The target is sex-regulated protein janus-B from ticks (Ixodoidea). Its binding site is made up mainly of strands and loops, where tyrosines lie among acidic side chains and lysines.

Target sequence: MCSVTAALNNIADVNLEVGRSRYVLIKAYEKEDEDSYKYIVRGSVLAANHTEVYDKEQAALKAAGLESECVGGGYIIHLPDTKELKVYGNSQTYGKADHAKATEILKKQYPTYSSITWSNDVIV

The starting binder is a nanobody: EVQLVESGGGLVQPGGSLRLSCAASGFTISDFYLSWVRQAPGKGLEWIGRIYLNGNINYNPSLQSLVTISRDNSKNTLYLQMNSLRAEDTATYYCARDRMNRPEPLYWGQGTTVTVSS

Computed backbone of the complex, before any changes:
Amino acid sequence: MCSVTAALNNIADVNLEVGRSRYVLIKAYEKEDEDSYKYIVRGSVLAANHTEVYDKEQAALKAAGLESECVGGGYIIHLPDTKELKVYGNSQTYGKADHAKATEILKKQYPTYSSITWSNDVIV
Amino acid sequence: EVQLVESGGGLVQPGGSLRLSCAASGFTISDFYLSWVRQAPGKGLEWIGRIYLNGNINYNPSLQSLVTISRDNSKNTLYLQMNSLRAEDTATYYCARDRMNRPEPLYWGQGTTVTVSS
Repeated sequence: MCSVTAALNNIADVNLEVGRSRYVLIKAYEKEDEDSYKYIVRGSVLAANHTEVYDKEQAALKAAGLESECVGGGYIIHLPDTKELKVYGNSQTYGKADHAKATEILKKQYPTYSSITWSNDVIV
Repeated sequence: EVQLVESGGGLVQPGGSLRLSCAASGFTISDFYLSWVRQAPGKGLEWIGRIYLNGNINYNPSLQSLVTISRDNSKNTLYLQMNSLRAEDTATYYCARDRMNRPEPLYWGQGTTVTVSS
């Protein structure tokens, strides 16, 4: 039910580091048409908190002429050597993301990965 | 086309309970903020509560003990459970799709009328 514009198409669906990242799930949308939107995944290994991950990405989206909202966070373990992704946990600031939605986005980005899974458990 | 259709209103006795439904079409309810709002006869609009994308709910503090908002994403439907109803809860109840960065909702339902009377 969403439409994707040229500006939205120019924003990567996934930007994610190798290893264990704090990640945020972001709804990016057109300012003048909130029915033009997509969800994107952003993760950073070195960020001290989820706010640092989102603030950097919010600035980039605004520079691209888009609005956004962080719709939750968690962690992603990214192991390219074994072609695995594991999505779990939560963000104290933003709450728990819809990890199933994030996983669907990741599966499109990494179609050759052998295991892309998610859990609502914070300790996984 | 975006539509919101409320149902479940009617006559109820004081102290009774009622669950209102808001069926959404033309969009996915979990992708937008949604609110319940009511208007008593001859009065202004009164916000009841708002559900956020992550499922968190912010209630009007004066109504919080009387109402529960929930949604069923598989049915694309928002609910308002009302308990211990009083005569002053007589109103037309609307659901609305809120804007993310602006104060007024973009889309409203036609409303469903609740009358609390013996």

All effects on binding described here, and the structures behind them, are computed rather than measured. Numbering runs sequentially along each chain, with no antibody scheme, and residues belong to the binder unless marked as the target's.

The starting model uses all three binding loops. CDR1 meets target Lys27, Tyr37, Tyr39 and Glu69, CDR2 rests on target Val71, and CDR3 lies across target Tyr29 and a nearby acidic loop. Each step modifies the current lead, meaning the best design so far, and its substitutions are kept only if it comes out ahead.

## Step 1: Asp31 and Arg102

Q: Asp31 in CDR1 hydrogen-bonds to target Tyr37 and Tyr39, and Arg102 in CDR3 forms a salt bridge with target Glu32. What do Asp31→Tyr and Arg102→Glu do?

A: The pair is a predicted loss. The variant cannot be placed confidently on the target. Crowding at position 31 or charge repulsion at 102 could be responsible.

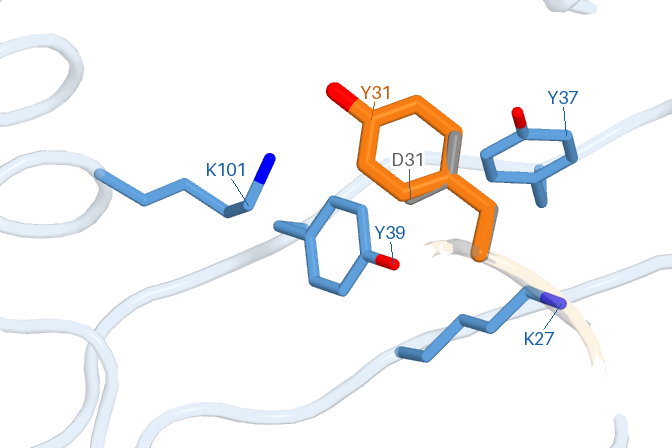
Asp31→Tyr is overlaid on the earlier pose near target Lys27, Tyr37 and Tyr39, with the old side chain gray, the new one orange and target residues blue. Each close-up shows one of several predicted models, with close polar atoms joined by dashes; a bond that most other predictions lack is treated as absent in the text.

## Step 2: Met100 and Asn101

Q: In CDR3, Met100 nestles among target Lys27, Tyr29, Glu34 and Glu69, while Asn101 hydrogen-bonds to target Tyr29. How do Met100→Leu and Asn101→His fare?

A: They come out behind in the prediction, with no reliable binding geometry. Branched leucine may fit less well than flexible methionine, though histidine could also be the cause.

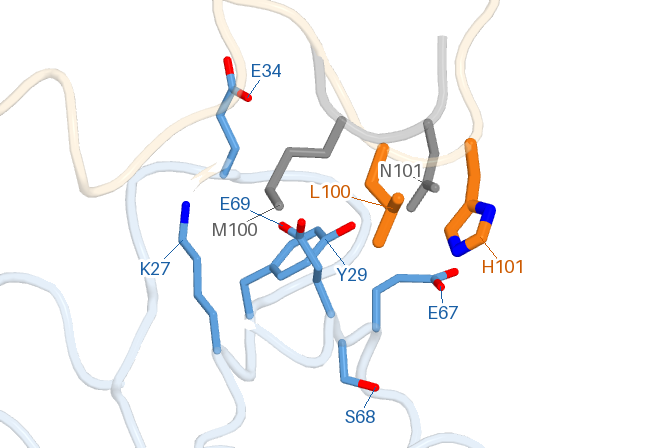
Met100→Leu and Asn101→His appear with target Lys27, Tyr29, Glu34 and Glu69.

## Step 3: CDR1 and Asn101

Q: In CDR1, Phe27 has no steady target contact, Ser30 grazes target Tyr39 and Phe32 leans on target Tyr37. What if Phe27→Glu, Ser30→Val and Phe32→His accompany Asn101→Arg, which replaces the partner of target Tyr29?

A: The set is computed to be unfavorable. Its placement is uncertain, and the effects of the four substitutions cannot be separated.

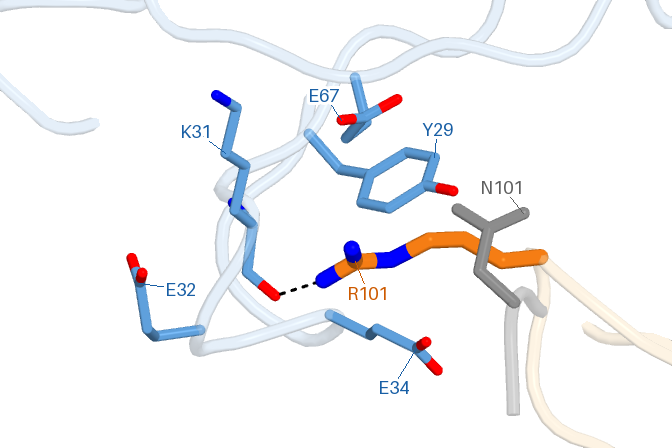
Asn101→Arg is shown near target Tyr29, Glu34 and Glu67.

## Step 4: Phe27 and Arg102

Q: Phe27→Ile keeps a noncontacting position hydrophobic, and Arg102→Lys keeps the positive charge that pairs with target Glu32. What is the effect?

A: Together they are expected to reduce affinity. No dependable contacts emerge. Phe27 may support the shape of CDR1, as it often does in antibodies, but this step does not isolate it.

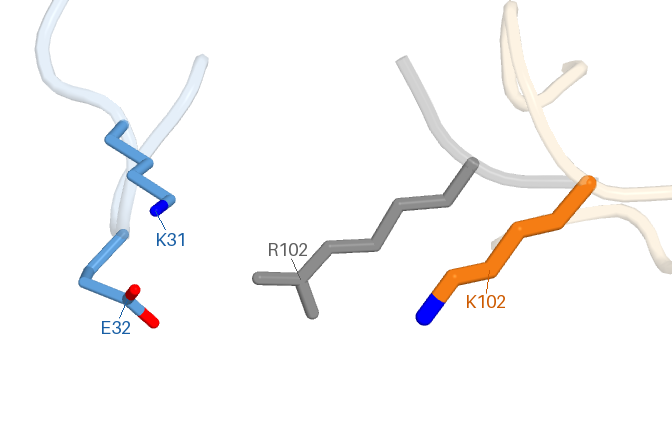
Arg102→Lys is overlaid on the earlier pose beside target Lys31 and Glu32.

## Step 5: Leu53

Q: Leu53 in CDR2 sits against target Val71. What follows from Leu53→Arg?

A: It is predicted to be harmful, and the binder's position becomes unclear. A long, charged side chain probably suits the valine less well than a compact hydrophobic one.

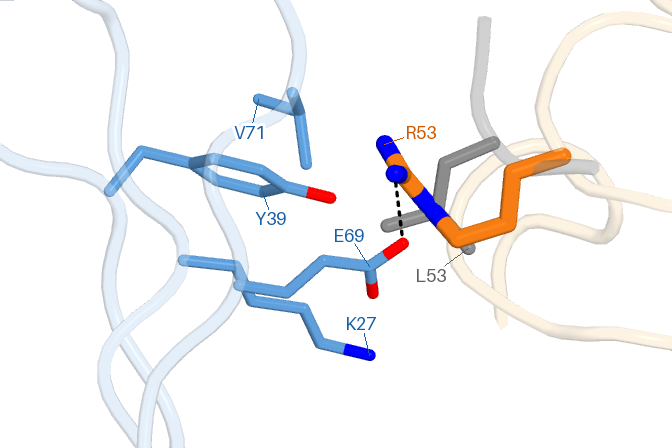
Leu53→Arg appears with target Lys27, Tyr39, Glu69 and Val71.

## Step 6: Phe27 and Tyr107

Q: Phe27 lacks a steady target partner, and Tyr107 in CDR3 only brushes target Asp35. How do Phe27→Leu and Tyr107→Phe compare with the current lead?

A: The prediction puts them behind, without a trustworthy complex. Every variant replacing Phe27 has lost, which suggests a structural role, although each carries other substitutions.

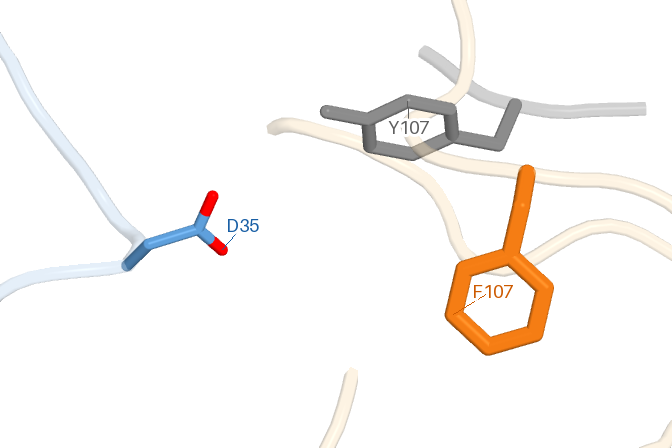
Tyr107→Phe is shown beside target Asp35.

## Step 7: Phe32

Q: Phe32 lies against target Tyr37. What does Phe32→Met do alone?

A: The result is a predicted loss. Methionine's contacts remain unresolved, but a flexible chain may be a poor replacement for a flat ring beside the tyrosine.

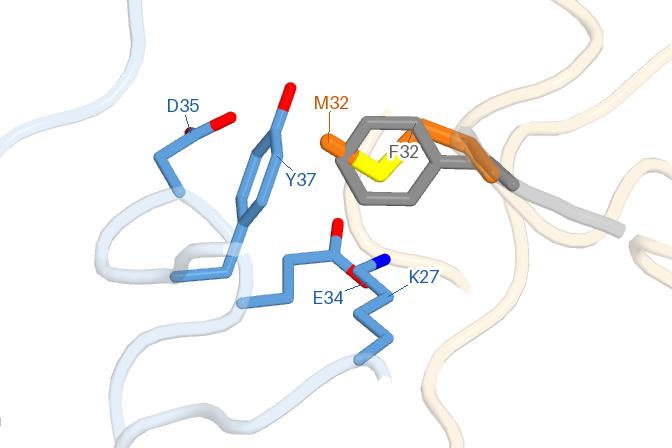
Phe32→Met appears with target Glu34, Asp35 and Tyr37.

## Step 8: Arg99

Q: Arg99 in CDR3 makes only glancing contact with target Glu34. How does Arg99→Tyr fare?

A: It is computed to be unfavorable, and no clear pose results. So faint a contact explains little, though arginine may attract the acidic loop from a distance.

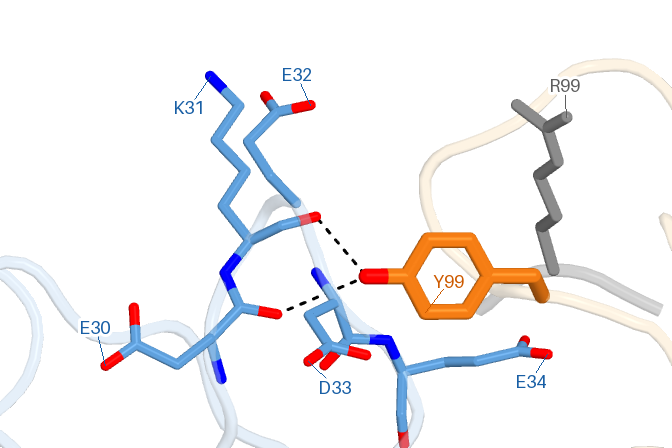
Arg99→Tyr is shown along the target stretch from Glu30 to Glu34.

## Step 9: Asn101

Q: Asn101 hydrogen-bonds to target Tyr29. What happens with Asn101→Arg by itself?

A: It comes out ahead in the prediction and enters the current lead. Arg101 lies against target Tyr29 and Glu67 and forms a salt bridge with the latter, while Met100 loses contact with target Lys27. Greater reach and positive charge plausibly help. The loss in step 3 therefore probably involves its CDR1 substitutions.

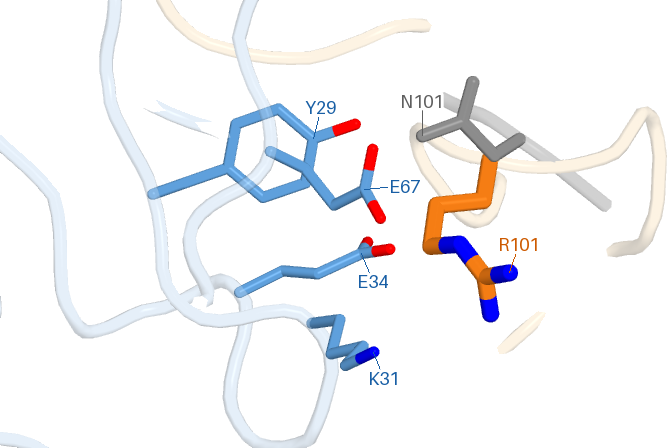
Asn101→Arg appears with target Tyr29, Lys31, Glu34 and Glu67.

## Step 10: Phe32 and Tyr33

Q: Phe32 now touches target Glu34, Asp35 and Tyr37, and its neighbor Tyr33 hydrogen-bonds to target Glu69. What about Phe32→Trp with Tyr33→Leu?

A: This is a large predicted loss, with no credible placement. Tryptophan may be too bulky, and leucine's side chain cannot hydrogen-bond to the glutamate; either could matter.

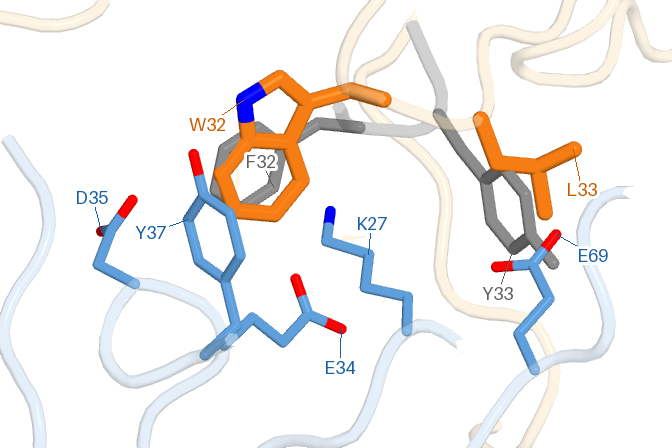
Phe32→Trp and Tyr33→Leu are shown with target Glu34, Asp35, Tyr37 and Glu69.

## Step 11: Tyr33

Q: What if Tyr33→Lys alone replaces the hydrogen-bond partner of target Glu69?

A: It is predicted to be harmless but no better, so it is not kept. Lys33 forms a salt bridge with target Glu69, and Asn54 in CDR2 gains a hydrogen bond to the backbone of target Tyr94. One polar partner for the glutamate apparently serves about as well as the other.

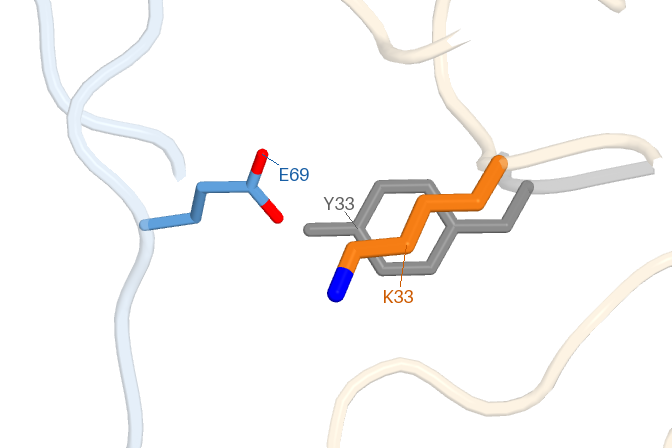
Tyr33→Lys appears beside target Glu69.

## Step 12: All three loops

Q: Phe32 touches target Glu34, Asp35 and Tyr37, while Tyr33, Leu53 and Arg97 meet target Glu69, Val71 and Asp35, respectively. What comes of Phe32→Trp, Tyr33→Val, Leu53→Tyr and Arg97→Ser?

A: They are expected to reduce affinity sharply. The modelled complex is too uncertain to read. Removing Arg97's salt bridge and Tyr33's hydrogen bond while enlarging two packing residues may disrupt several anchors at once.

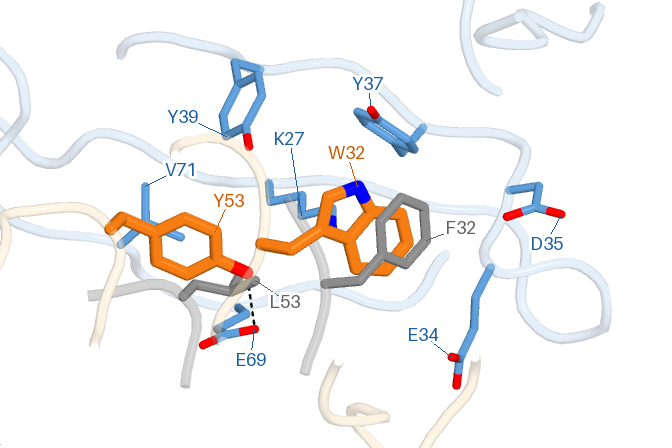
Leu53→Tyr and Phe32→Trp are shown with target Asp35, Tyr37, Tyr39 and Val71.

## Step 13: The middle of CDR3

Q: Asp98 and Arg99 skim target Glu34, Met100 touches target Tyr29, Glu34 and Glu69, and Arg101 pairs with target Glu67. How do Asp98→Asn, Arg99→Asp, Met100→Arg and Arg101→Asn fare?

A: They come out far behind in the prediction, with no settled pose. Undoing step 9 probably contributes, as might losing methionine's packing or adding aspartate near the acidic loop.

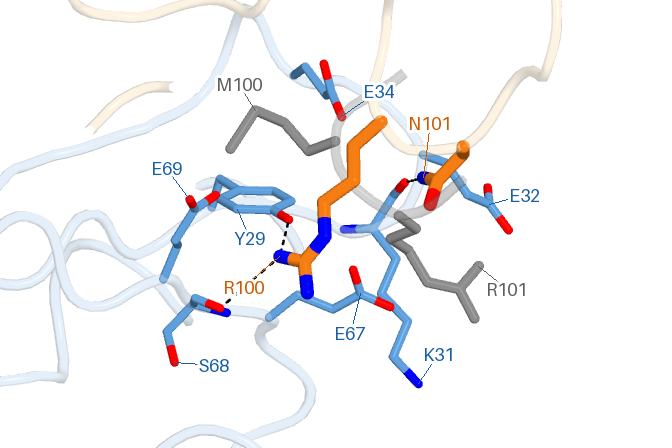
Met100→Arg and Arg101→Asn appear with target Tyr29, Glu34, Glu67 and Glu69.

## Step 14: Thr28 and Leu106

Q: Neither Thr28 in CDR1 nor Leu106 in CDR3 steadily touches the target. What do Thr28→Ile and Leu106→Gln do?

A: They yield a predicted gain, and both join the current lead. Neither new residue makes a steady target contact. Arg101 gains a backbone hydrogen bond to target Glu34 and loses its salt bridge with target Glu67. These contacts do not clearly explain the gain, which may reflect loop shape.

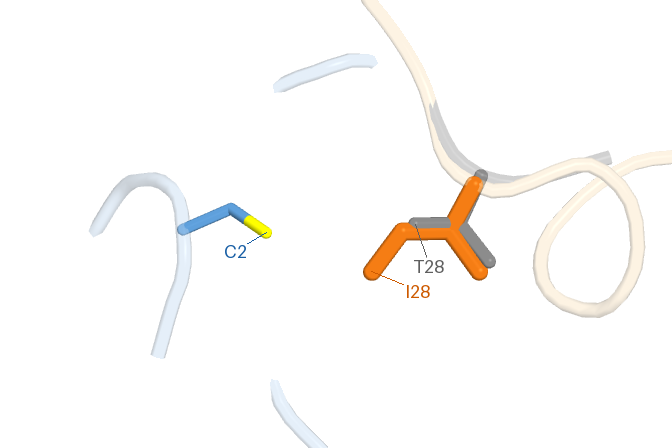
Thr28→Ile is shown with target Cys2.

## Step 15: Ser30 and Leu34

Q: In CDR1, Ser30 grazes target Tyr39 and Leu34 has no lasting target contact. What follows from Ser30→Gly and Leu34→Met?

A: The pair is computed to be neutral and is not kept. Gly30 still grazes the tyrosine and Met34 finds no partner, consistent with little change at the interface.

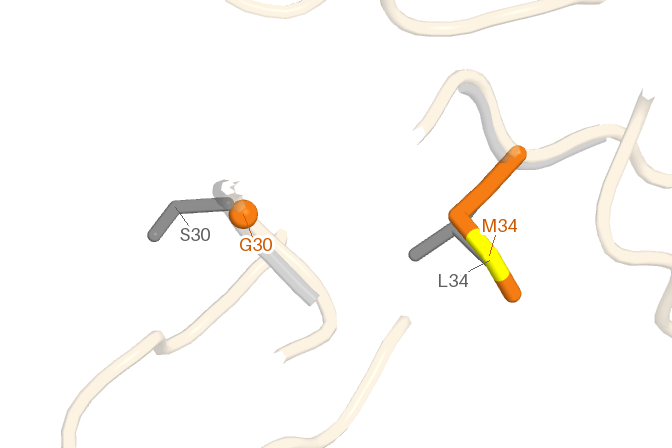
Ser30→Gly and Leu34→Met appear with no target residue close enough to draw.

## Step 16: Ile28 and Met100

Q: Ile28 has no steady target partner, while Met100 in the current lead contacts target Lys27, Tyr29, Glu34 and Glu69. What about Ile28→Thr with Met100→Phe?

A: The combination is predicted to be harmful. Phe100 keeps those contacts except target Glu69. Leu53 loses a contact with target Lys27, and Arg101 regains its salt bridge with target Glu67. The rigid ring may fit less well, or reverting position 28 may carry the cost.

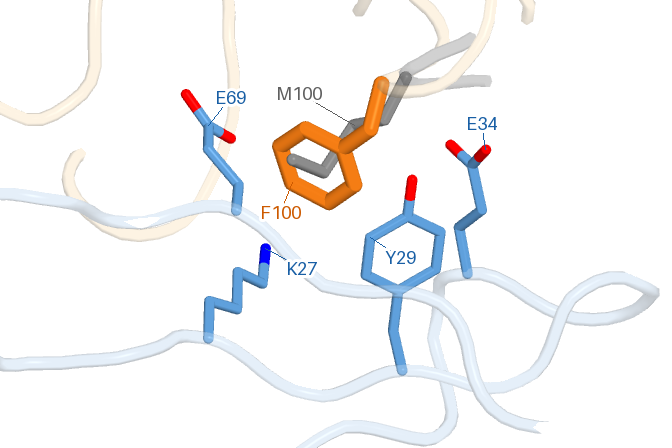
Met100→Phe is shown among target Lys27, Tyr29, Glu34 and Glu69.

## Step 17: Leu53

Q: Leu53 now rests against target Lys27, Glu69 and Val71. How does Leu53→Glu fare?

A: It comes out behind in the prediction. Glu53 forms a salt bridge with target Lys27, hydrogen-bonds to target Tyr39 and still touches target Val71, while Ser30 and Asp31 reach target Lys101. However, Asp31 now bonds to target Tyr39 through its backbone instead, and Phe32 loses target Glu34 and Asp35. The new polar contacts may not repay these shifts and the cost of partly burying a charge.

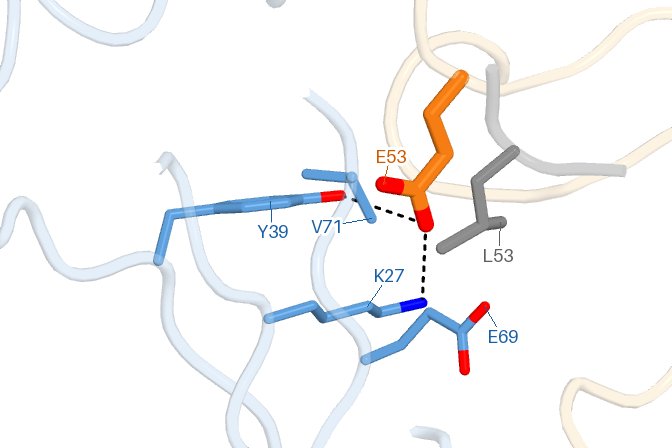
Leu53→Glu appears with target Lys27, Tyr39, Glu69 and Val71.

## Step 18: CDR1 and CDR3

Q: Tyr33 touches and hydrogen-bonds to target Glu69, while Leu34, Arg102 and Pro103 have no steady target contact in the current lead. What do Tyr33→Lys, Leu34→Met, Arg102→Thr and Pro103→Glu do?

A: Together they are expected to enhance affinity, and all are kept. Lys33 forms a salt bridge with target Glu69, and Asn54 hydrogen-bonds to the backbone of target Tyr94. The other new residues find no steady partners. Leu53 loses its packing against target Lys27, as does Arg101 against target Tyr29 and Lys31. Since the two CDR1 substitutions appear in neutral steps earlier, the gain may come from the CDR3 pair or from the combination.

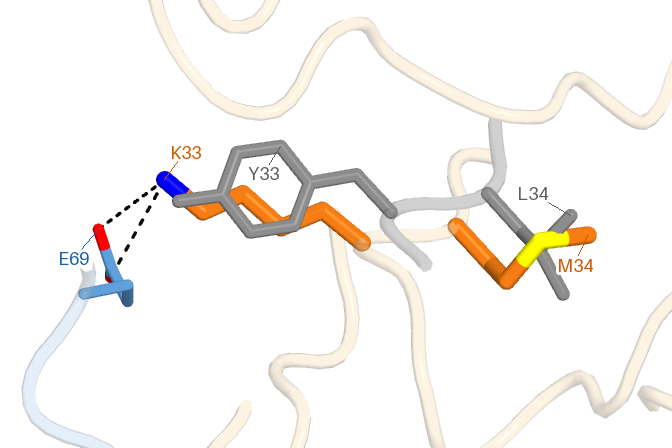
Tyr33→Lys and Leu34→Met are shown with target Glu69.

## The resulting design

Step 18 gives the best design overall, far ahead of the start in the prediction. It carries Thr28→Ile, Tyr33→Lys, Leu34→Met, Asn101→Arg, Arg102→Thr, Pro103→Glu and Leu106→Gln.

Final sequence: EVQLVESGGGLVQPGGSLRLSCAASGFIISDFKMSWVRQAPGKGLEWIGRIYLNGNINYNPSLQSLVTISRDNSKNTLYLQMNSLRAEDTATYYCARDRMRTEEPQYWGQGTTVTVSS

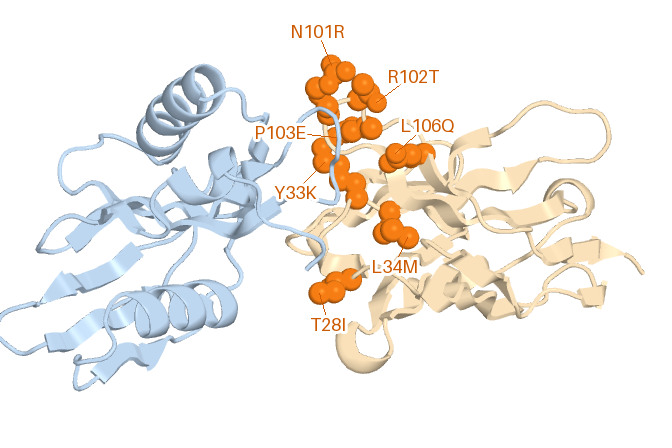
The whole final complex shows the target in pale blue and the binder in pale orange, with side chains that differ from the start as orange spheres.

## What the predictions favor

In CDR1, the predictions favor Asp31 hydrogen-bonding to target Tyr37 and Tyr39, with its backbone bonded to target Lys27, and Phe32's ring against target Glu34, Asp35 and Tyr37. Position 33 suits a polar partner for target Glu69, either lysine or tyrosine. In CDR2, hydrophobic Leu53 covers target Val71, and Asn54 reaches the backbone of target Tyr94.

In CDR3, they favor positive Arg97 opposite target Asp35 and flexible Met100 among target Lys27, Tyr29, Glu34 and Glu69. Asn101→Arg is the only substitution predicted to be helpful alone. In the final model the arginine lies against target Glu67 without a salt bridge, bonds through its backbone to target Glu34 and sits near the like charge of target Lys31, so its length may matter as much as its charge.

The predictions argue against arginine or glutamate at 53, methionine at 32 and tyrosine at 99. More tentatively, since the evidence comes from combined substitutions, they disfavor replacing Phe27 or Met100, and pairing tryptophan at 32 with leucine or valine at 33. Overall, they favor preserving the central packing and exploring nearby loop positions, without assuming that an extra salt bridge makes a better design.